User: The target is a class I SAM-dependent methyltransferase from Actinomycetes.

Target sequence: MPDALFSHPRLARVYDPLDPDRSDLDSYLQVIERVKAKTVLDVGCGTGTLISMLTELGLTALGVDPAEASIDVAREKVVSGLAEFVVGTGVDVAADPSRHGTFDLATMTANVAQVFLDNDDWIATLRAIKFCLRPGGHIVFETRQPSDRGWERWTKEQTHQVVDVEGEGSVEEWVQVTKVDGEFVTFESPTIFHRDGKRIDSTSTLRFRSEDALERTLSDVGFKDFEVRDLPYAPGRGWLILAKG

Starting binder sequence: MERFERMLELFEELIEELEFLIEEMKESGDEEEAEFLKEIDRYFKILYVLFYEYYEELEEKEK

Computed backbone of the complex, before any changes:
Amino acid sequence: MPDALFSHPRLARVYDPLDPDRSDLDSYLQVIERVKAKTVLDVGCGTGTLISMLTELGLTALGVDPAEASIDVAREKVVSGLAEFVVGTGVDVAADPSRHGTFDLATMTANVAQVFLDNDDWIATLRAIKFCLRPGGHIVFETRQPSDRGWERWTKEQTHQVVDVEGEGSVEEWVQVTKVDGEFVTFESPTIFHRDGKRIDSTSTLRFRSEDALERTLSDVGFKDFEVRDLPYAPGRGWLILAKG
Amino acid sequence: MERFERMLELFEELIEELEFLIEEMKESGDEEEAEFLKEIDRYFKILYVLFYEYYEELEEKEK
Repeated sequence: MPDALFSHPRLARVYDPLDPDRSDLDSYLQVIERVKAKTVLDVGCGTGTLISMLTELGLTALGVDPAEASIDVAREKVVSGLAEFVVGTGVDVAADPSRHGTFDLATMTANVAQVFLDNDDWIATLRAIKFCLRPGGHIVFETRQPSDRGWERWTKEQTHQVVDVEGEGSVEEWVQVTKVDGEFVTFESPTIFHRDGKRIDSTSTLRFRSEDALERTLSDVGFKDFEVRDLPYAPGRGWLILAKG
Repeated sequence: MERFERMLELFEELIEELEFLIEEMKESGDEEEAEFLKEIDRYFKILYVLFYEYYEELEEKEK
């Protein structure tokens, strides 16, 4: 079930202006060029920012996300015959046999990999991705390095911002970690719309998997030729992981 | 191989019928039952992918 941050229509509409610098996606565009991908499956596509970039480059893309509100934004934002959006999960995409072996590359951007708390869900998603990839196709995704302990910076003091959002006015937000339990980190994400005083709270939990766990689960599904690198914009804090299906 | 192909067809038919049932539950306001059936739907889709992969392995052995 998607949390309120992505499933609430009002939050989905302000997501992009609250996170306007998407230069993190440059790493994915470099992988796309390197592996010469022409058809991309974006799992956890959110409001469709990567898919917008891909279709502007003439690439075919399918975005899947369980948050209908986010997909609604993506469909309004990305008006292209090269784009398709599905409300659902990677497993839902894979259950359509016409999508078997049809994608050159699958992506999980913006640390989407961390939302799969249950190993069975993570493994099922990896298997669904591999099922959708052509033989020799690739998966690429990012995730946070547990050793960085990035959740220690998730405090109101360090994350608080107020942003003027066109059509909505001043929007205030922050994140605050509330629980750390082994690999699992839970945090709250309050958002305040100052135009009408509305406050929307969301709670999220993310899983910080070790490199060994990531590589082992990828290998168990049948991925190989792993490349694990620090994210260029976040060295020591995040990994970019590329594997061949 | 004919039995395995028939099994794939049955999975596809079952998932389709289950999704019709889920939609009916949503339309009648039975949201909790729709959510439970969505979980069942998820498991059938996972099994479908696994069985399809097994079928492909058998086809490769025949080459």

Advisor: Every structure and binding outcome here comes from a computed prediction of the interface, not from measurement.

User: Take the best binder so far as the template. Do the edits K45N, Y48N, V49I and E53D undermine what it does well?

Advisor: Yes, predicted binding falls sharply. In the template's second helix, K45 forms a salt bridge with target D92 and E53 with target R127, while Y48 and V49 cover nonpolar surface. Shorter side chains at 45 and 53 may not reach their partners, but this candidate has no reliable pose to check.

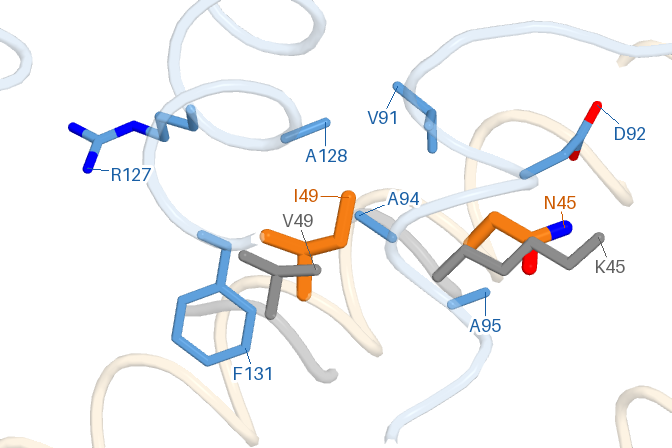
V49I and K45N near target D92, A94 and F131, with old side chains gray, new ones orange and target residues blue. In every panel, a dashed line is a polar contact in that particular model; the description keeps to bonds found in a majority of the models.

User: Do K45I and Y48F improve affinity?

Advisor: No, predicted affinity drops a long way. I45 still packs against target V91 and A95 but cannot pair with D92's charge. F48 moves from target A95 to F131, and binder V49 and E53 each lose a packing contact. Either the missing salt bridge or this rearrangement could be responsible.

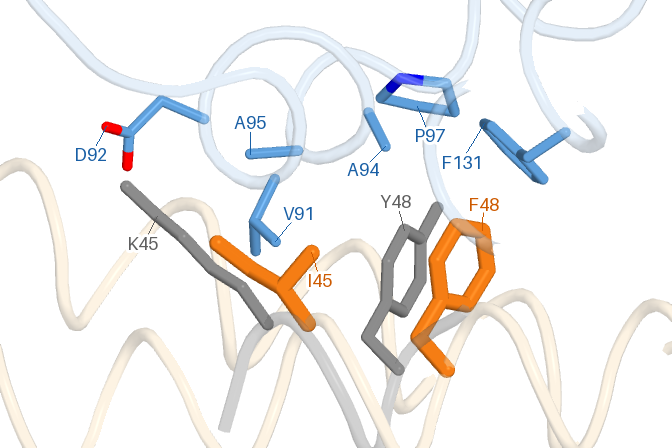
K45I and Y48F beside target V91, D92, A95 and F131.

User: Consider E12Y, Y48F, V49W and E53W. Do they raise, lower or preserve binding?

Advisor: They lower it greatly in the prediction, leaving no dependable pose. E12, on the first helix, had rested against target P97, and V49 against A94, R127 and F131. Tryptophan may be too large for V49's place, and at 53 it gives up the charge that matched R127.

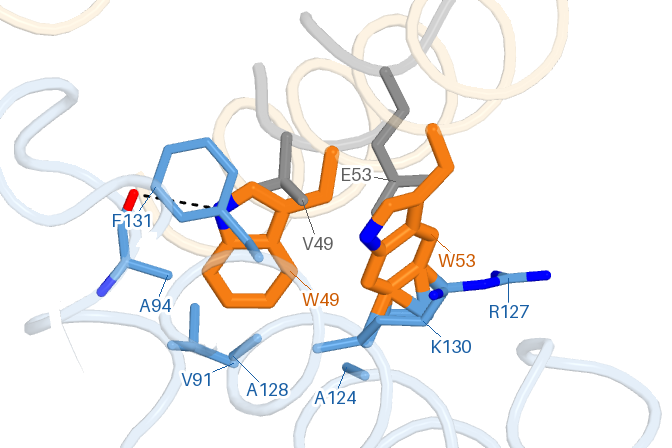
V49W and E53W near target A94, R127 and F131.

User: Do R42L, Y48M, L50Q and Y52I undermine the template?

Advisor: Yes, modelled binding is far weaker, and the binder's placement is uncertain. R42L removes a salt bridge to target D121. The other edits replace side chains that lay against target A95, R127, H100 and F131, so the loss cannot be pinned on one position.

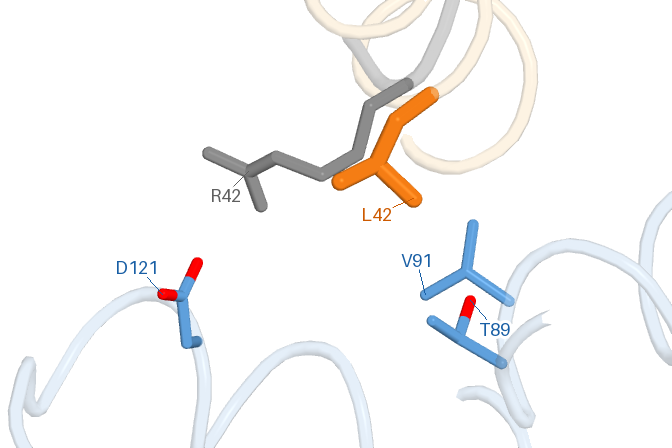
R42L laid onto the template's pose, near target V91 and D121.

User: Is affinity better with E12Y, R42K, Y52M and E56D?

Advisor: No, it is predicted to drop. Much survives: Y12 touches target P97, K42 keeps the D121 salt bridge, and D56 keeps the hydrogen bond to H100. M52 retains target F131 but loses H100, and binder V49 slips off R127. These small changes do not single out a cause.

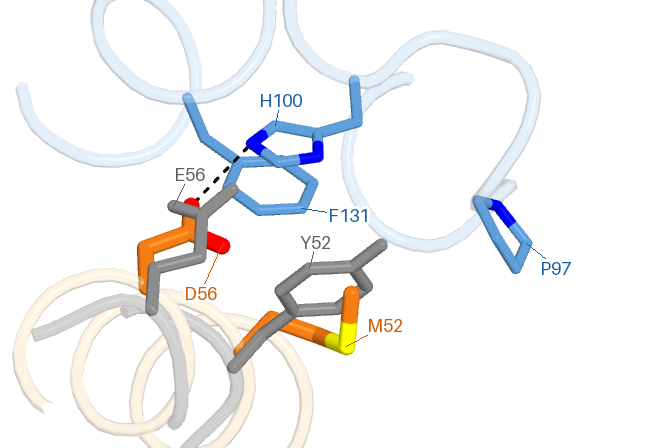
Y52M and E56D beside target H100 and F131.

User: What do R42H, L50E, E53W and E56T do to binding?

Advisor: They lower predicted binding steeply, with no trustworthy pose. The template's salt bridges to target D121 and R127 both depend on residues replaced here, as does its hydrogen bond to H100. E50 could in principle pair with R127, but nothing suggests it compensates.

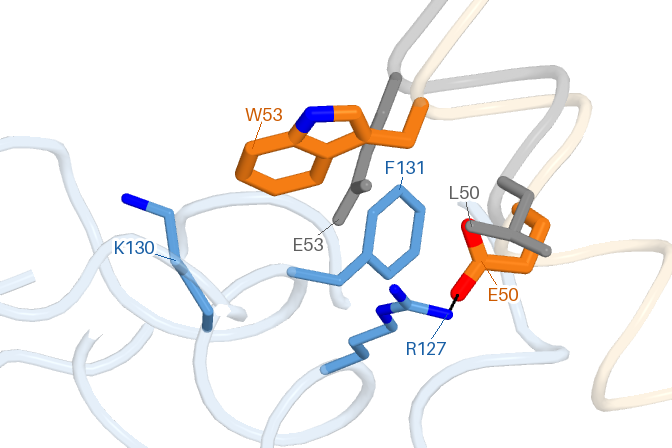
E53W and L50E near target R127 and F131.

User: Do E12W, I46W, Y52W and E56L undermine the template's hold?

Advisor: Yes, the computed hold is much weaker, and no clear pose emerges. I46 had fitted against target V91 and A124, where a large ring may crowd the helix. Two more tryptophans add bulk, and leucine's side chain cannot hydrogen bond to target H100.

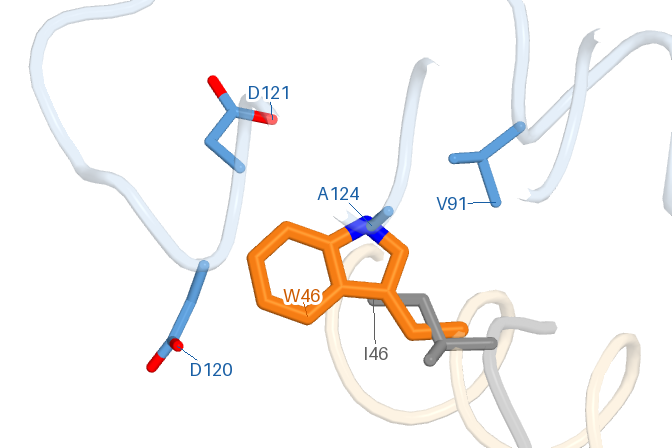
I46W near target V91, D121 and A124.

User: Does affinity improve with D41I, K45R, Y48F and E56Y?

Advisor: No, expected affinity falls heavily. Removing D41's negative charge near target D92 looks helpful on paper, and R45 stays positive. Arginine's broader tip may fit less well than lysine, or the edits at 48 and 56 may be costly. Without a reliable pose, that stays open.

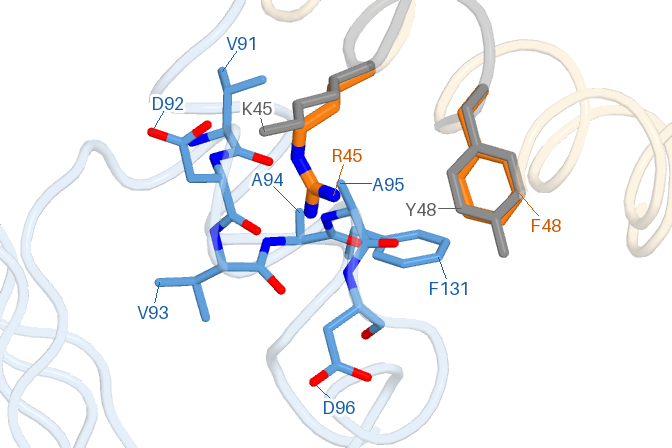
K45R and Y48F laid onto the template's pose, near target D92, A95 and F131.

User: Consider K45E, L50V, Y52F and E56D. Which way does binding go?

Advisor: Far down in the prediction, with no settled pose. K45E puts a negative charge where lysine paired with target D92, probably turning attraction into repulsion. V50 also has less reach toward target R127 than leucine.

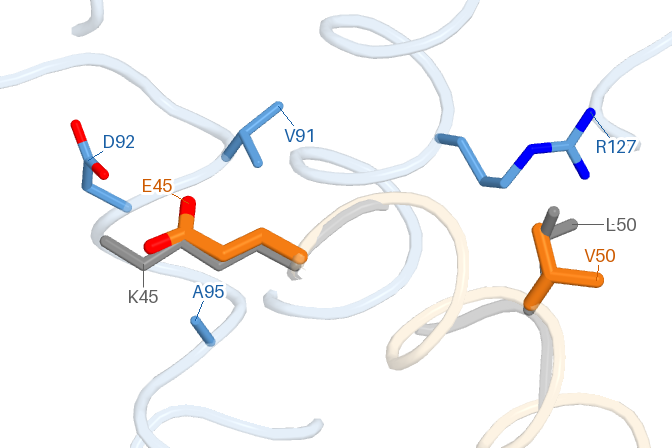
K45E and L50V laid onto the template's pose, near target D92 and R127.

User: Do K45M and E56H undermine the template?

Advisor: Yes, predicted binding is much poorer, and the pose is unresolved. Methionine resembles lysine's greasy stem but lacks its charge, which suggests that packing on target V91 and A95 is not enough. H56 also replaces the partner of target H100, however, so K45M is not isolated.

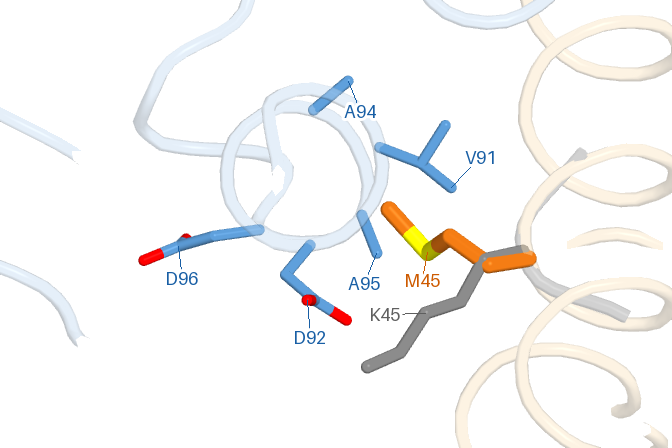
K45M laid onto the template's pose, near target V91, D92 and A95.

User: Do E12Q and F44V improve affinity?

Advisor: Yes, predicted affinity improves, and this candidate becomes the template. Q12 keeps the contact with target P97 and adds a hydrogen bond to the backbone of A95. Glutamine's amide can donate to a backbone carbonyl, which charged glutamate cannot. That is a plausible source of the gain, though F44V may contribute indirectly, since neither residue at 44 makes steady target contact.

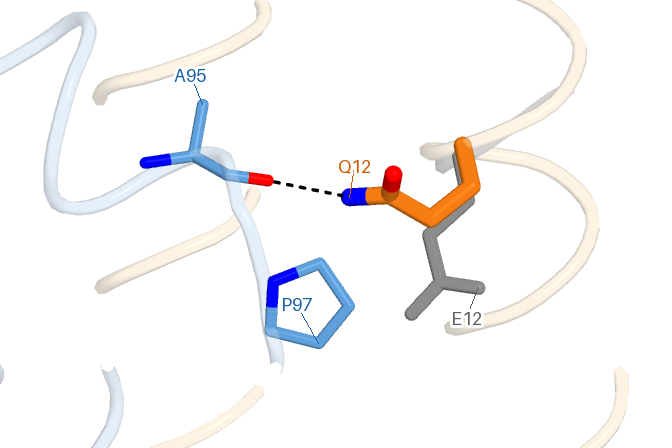
E12Q beside target A95 and P97.

User: Consider Q12Y and R42Y. Do they raise, lower or preserve binding?

Advisor: They lower modelled binding. Y12 keeps target P97 but loses the backbone hydrogen bond to A95. Y42 trades the salt bridge with target D121 for a hydrogen bond and packs against V91. Binder E19 also ends up near the like charge of target D92. Either edit could account for the drop.

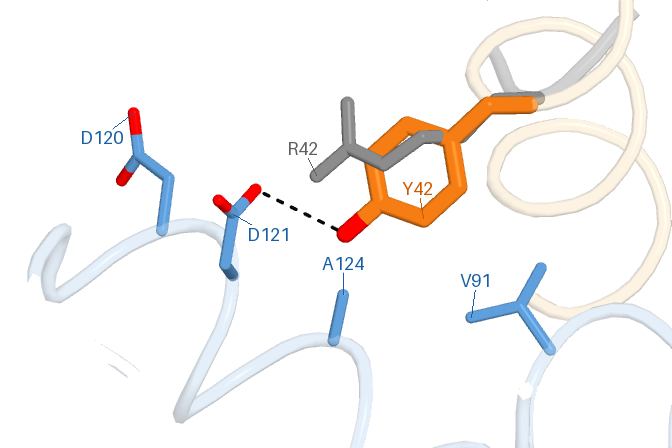
R42Y beside target V91 and D121.

User: Do I46V and V49I undermine the template?

Advisor: No, the candidate keeps pace in the prediction, and the template stays. V46 holds target V91 but loses A124. I49 keeps A94 and F131 and exchanges R127 for A128, while binder E53 loses its packing against R127. Modest size changes among branched nonpolar residues seem tolerable here.

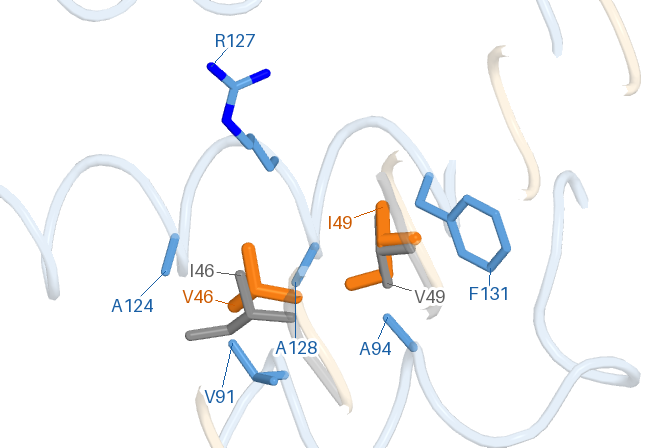
V49I and I46V among target V91, A124, A128 and F131.

User: Does affinity rise with E35D, I46W, Y52L and E56D?

Advisor: No, computed affinity drops sharply. W46 adds target D120 and D121 to V91 and A124, but binder K45 loses its packing on V91, perhaps displaced by the ring. L52 and D56 both touch target F131 and lose H100, while position 35 makes no steady contact. A larger side chain can touch more without fitting better.

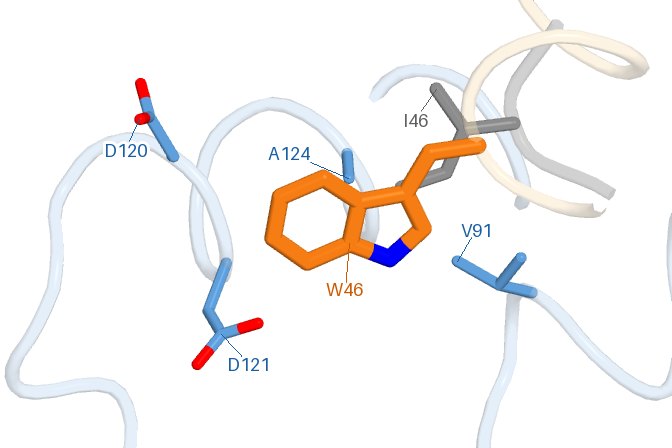
I46W against target V91, D120, D121 and A124.

User: What happens to binding with R42Y, Y52G, E56D and K61R?

Advisor: Predicted binding rises, and all four edits enter the template. Y42 again lays its ring on target V91 and hydrogen bonds to D121. G52 only grazes target F131, D56 keeps the H100 hydrogen bond, and position 61 has no steady contact. No edit can take sole credit, but Y42 makes the same contacts as it did alongside Q12Y, which points toward Q12Y as that candidate's problem. The contacts do not explain why losing the ring at 52 is tolerated.

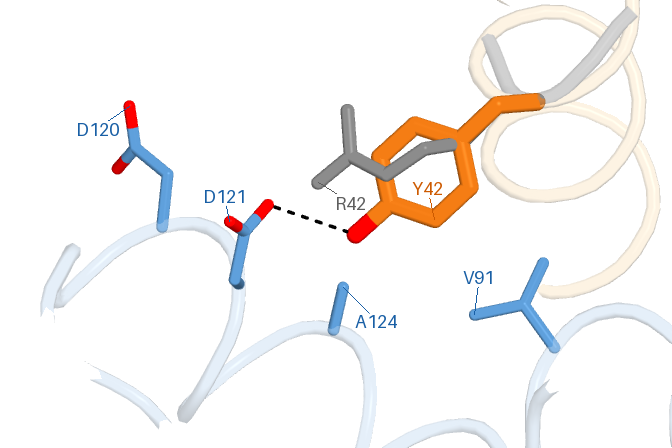
R42Y next to target V91, D121 and A124.

User: Do K45N, Y48A, V49F and E53R undermine this template?

Advisor: Yes, severely in the prediction, and no convincing pose remains. N45 gives up the salt bridge to target D92, and R53 would face target R127 with a like charge. A48 offers less surface to target A95, while F49 may overfill valine's place.

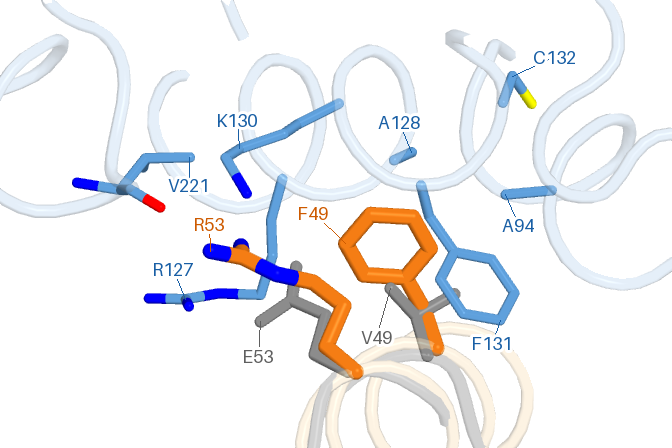
V49F and E53R laid onto the template's pose, near target A94, R127 and F131.

User: Do E32D and V49I improve affinity?

Advisor: No, predicted affinity is about steady, so neither is kept. I49 retains target A94, R127 and F131 and adds V91 and A128, while position 32 makes no steady contact. The extra methylene seems to fit without adding much, which suggests V49I was not the main trouble in the first candidate.

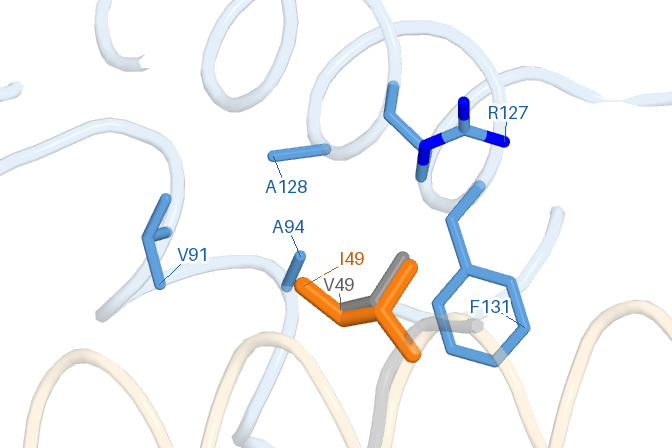
V49I among target V91, A94, R127, A128 and F131.

User: Which design is best overall, and what does this target want from a binder?

Advisor: The best carries E12Q, R42Y, F44V, Y52G, E56D and K61R. It is predicted to bind far better than the start, with a confidently modelled interface.

Final sequence: MERFERMLELFQELIEELEFLIEEMKESGDEEEAEFLKEIDYYVKILYVLFGEYYDELEEREK

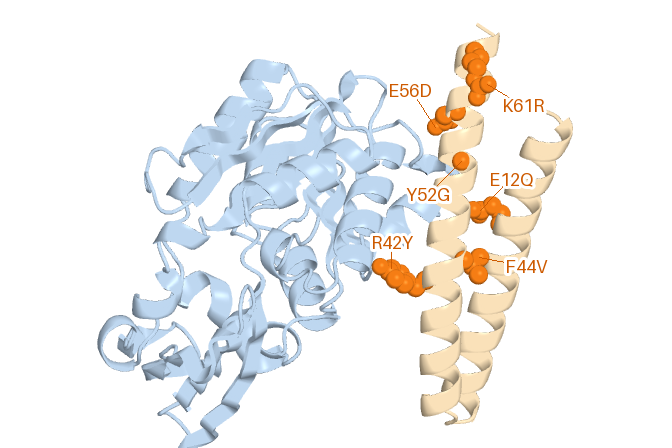
The final complex, with the target pale blue, the binder pale orange and side chains that differ from the start as orange spheres.

The predictions favor a helix with compact nonpolar residues flanked by matched charges. Binder I46 and V49 cover target V91, A94, A124 and F131, and either valine or isoleucine appears acceptable at both positions. Binder K45 pairs with target D92 and binder E53 with target R127, while Y48 rests on target A95 and L50 on R127. Every candidate replacing any of these four is predicted to be far worse, though none changes one alone.

Around that core, the predictions favor glutamine at binder position 12 for the backbone of target A95, tyrosine at 42 for target V91 and D121, and an acidic residue at 56 for target H100. Position 52 need not be large. They weigh against aromatic residues at 12, 46 and 49, and against removing or reversing the charges at 45 and 53.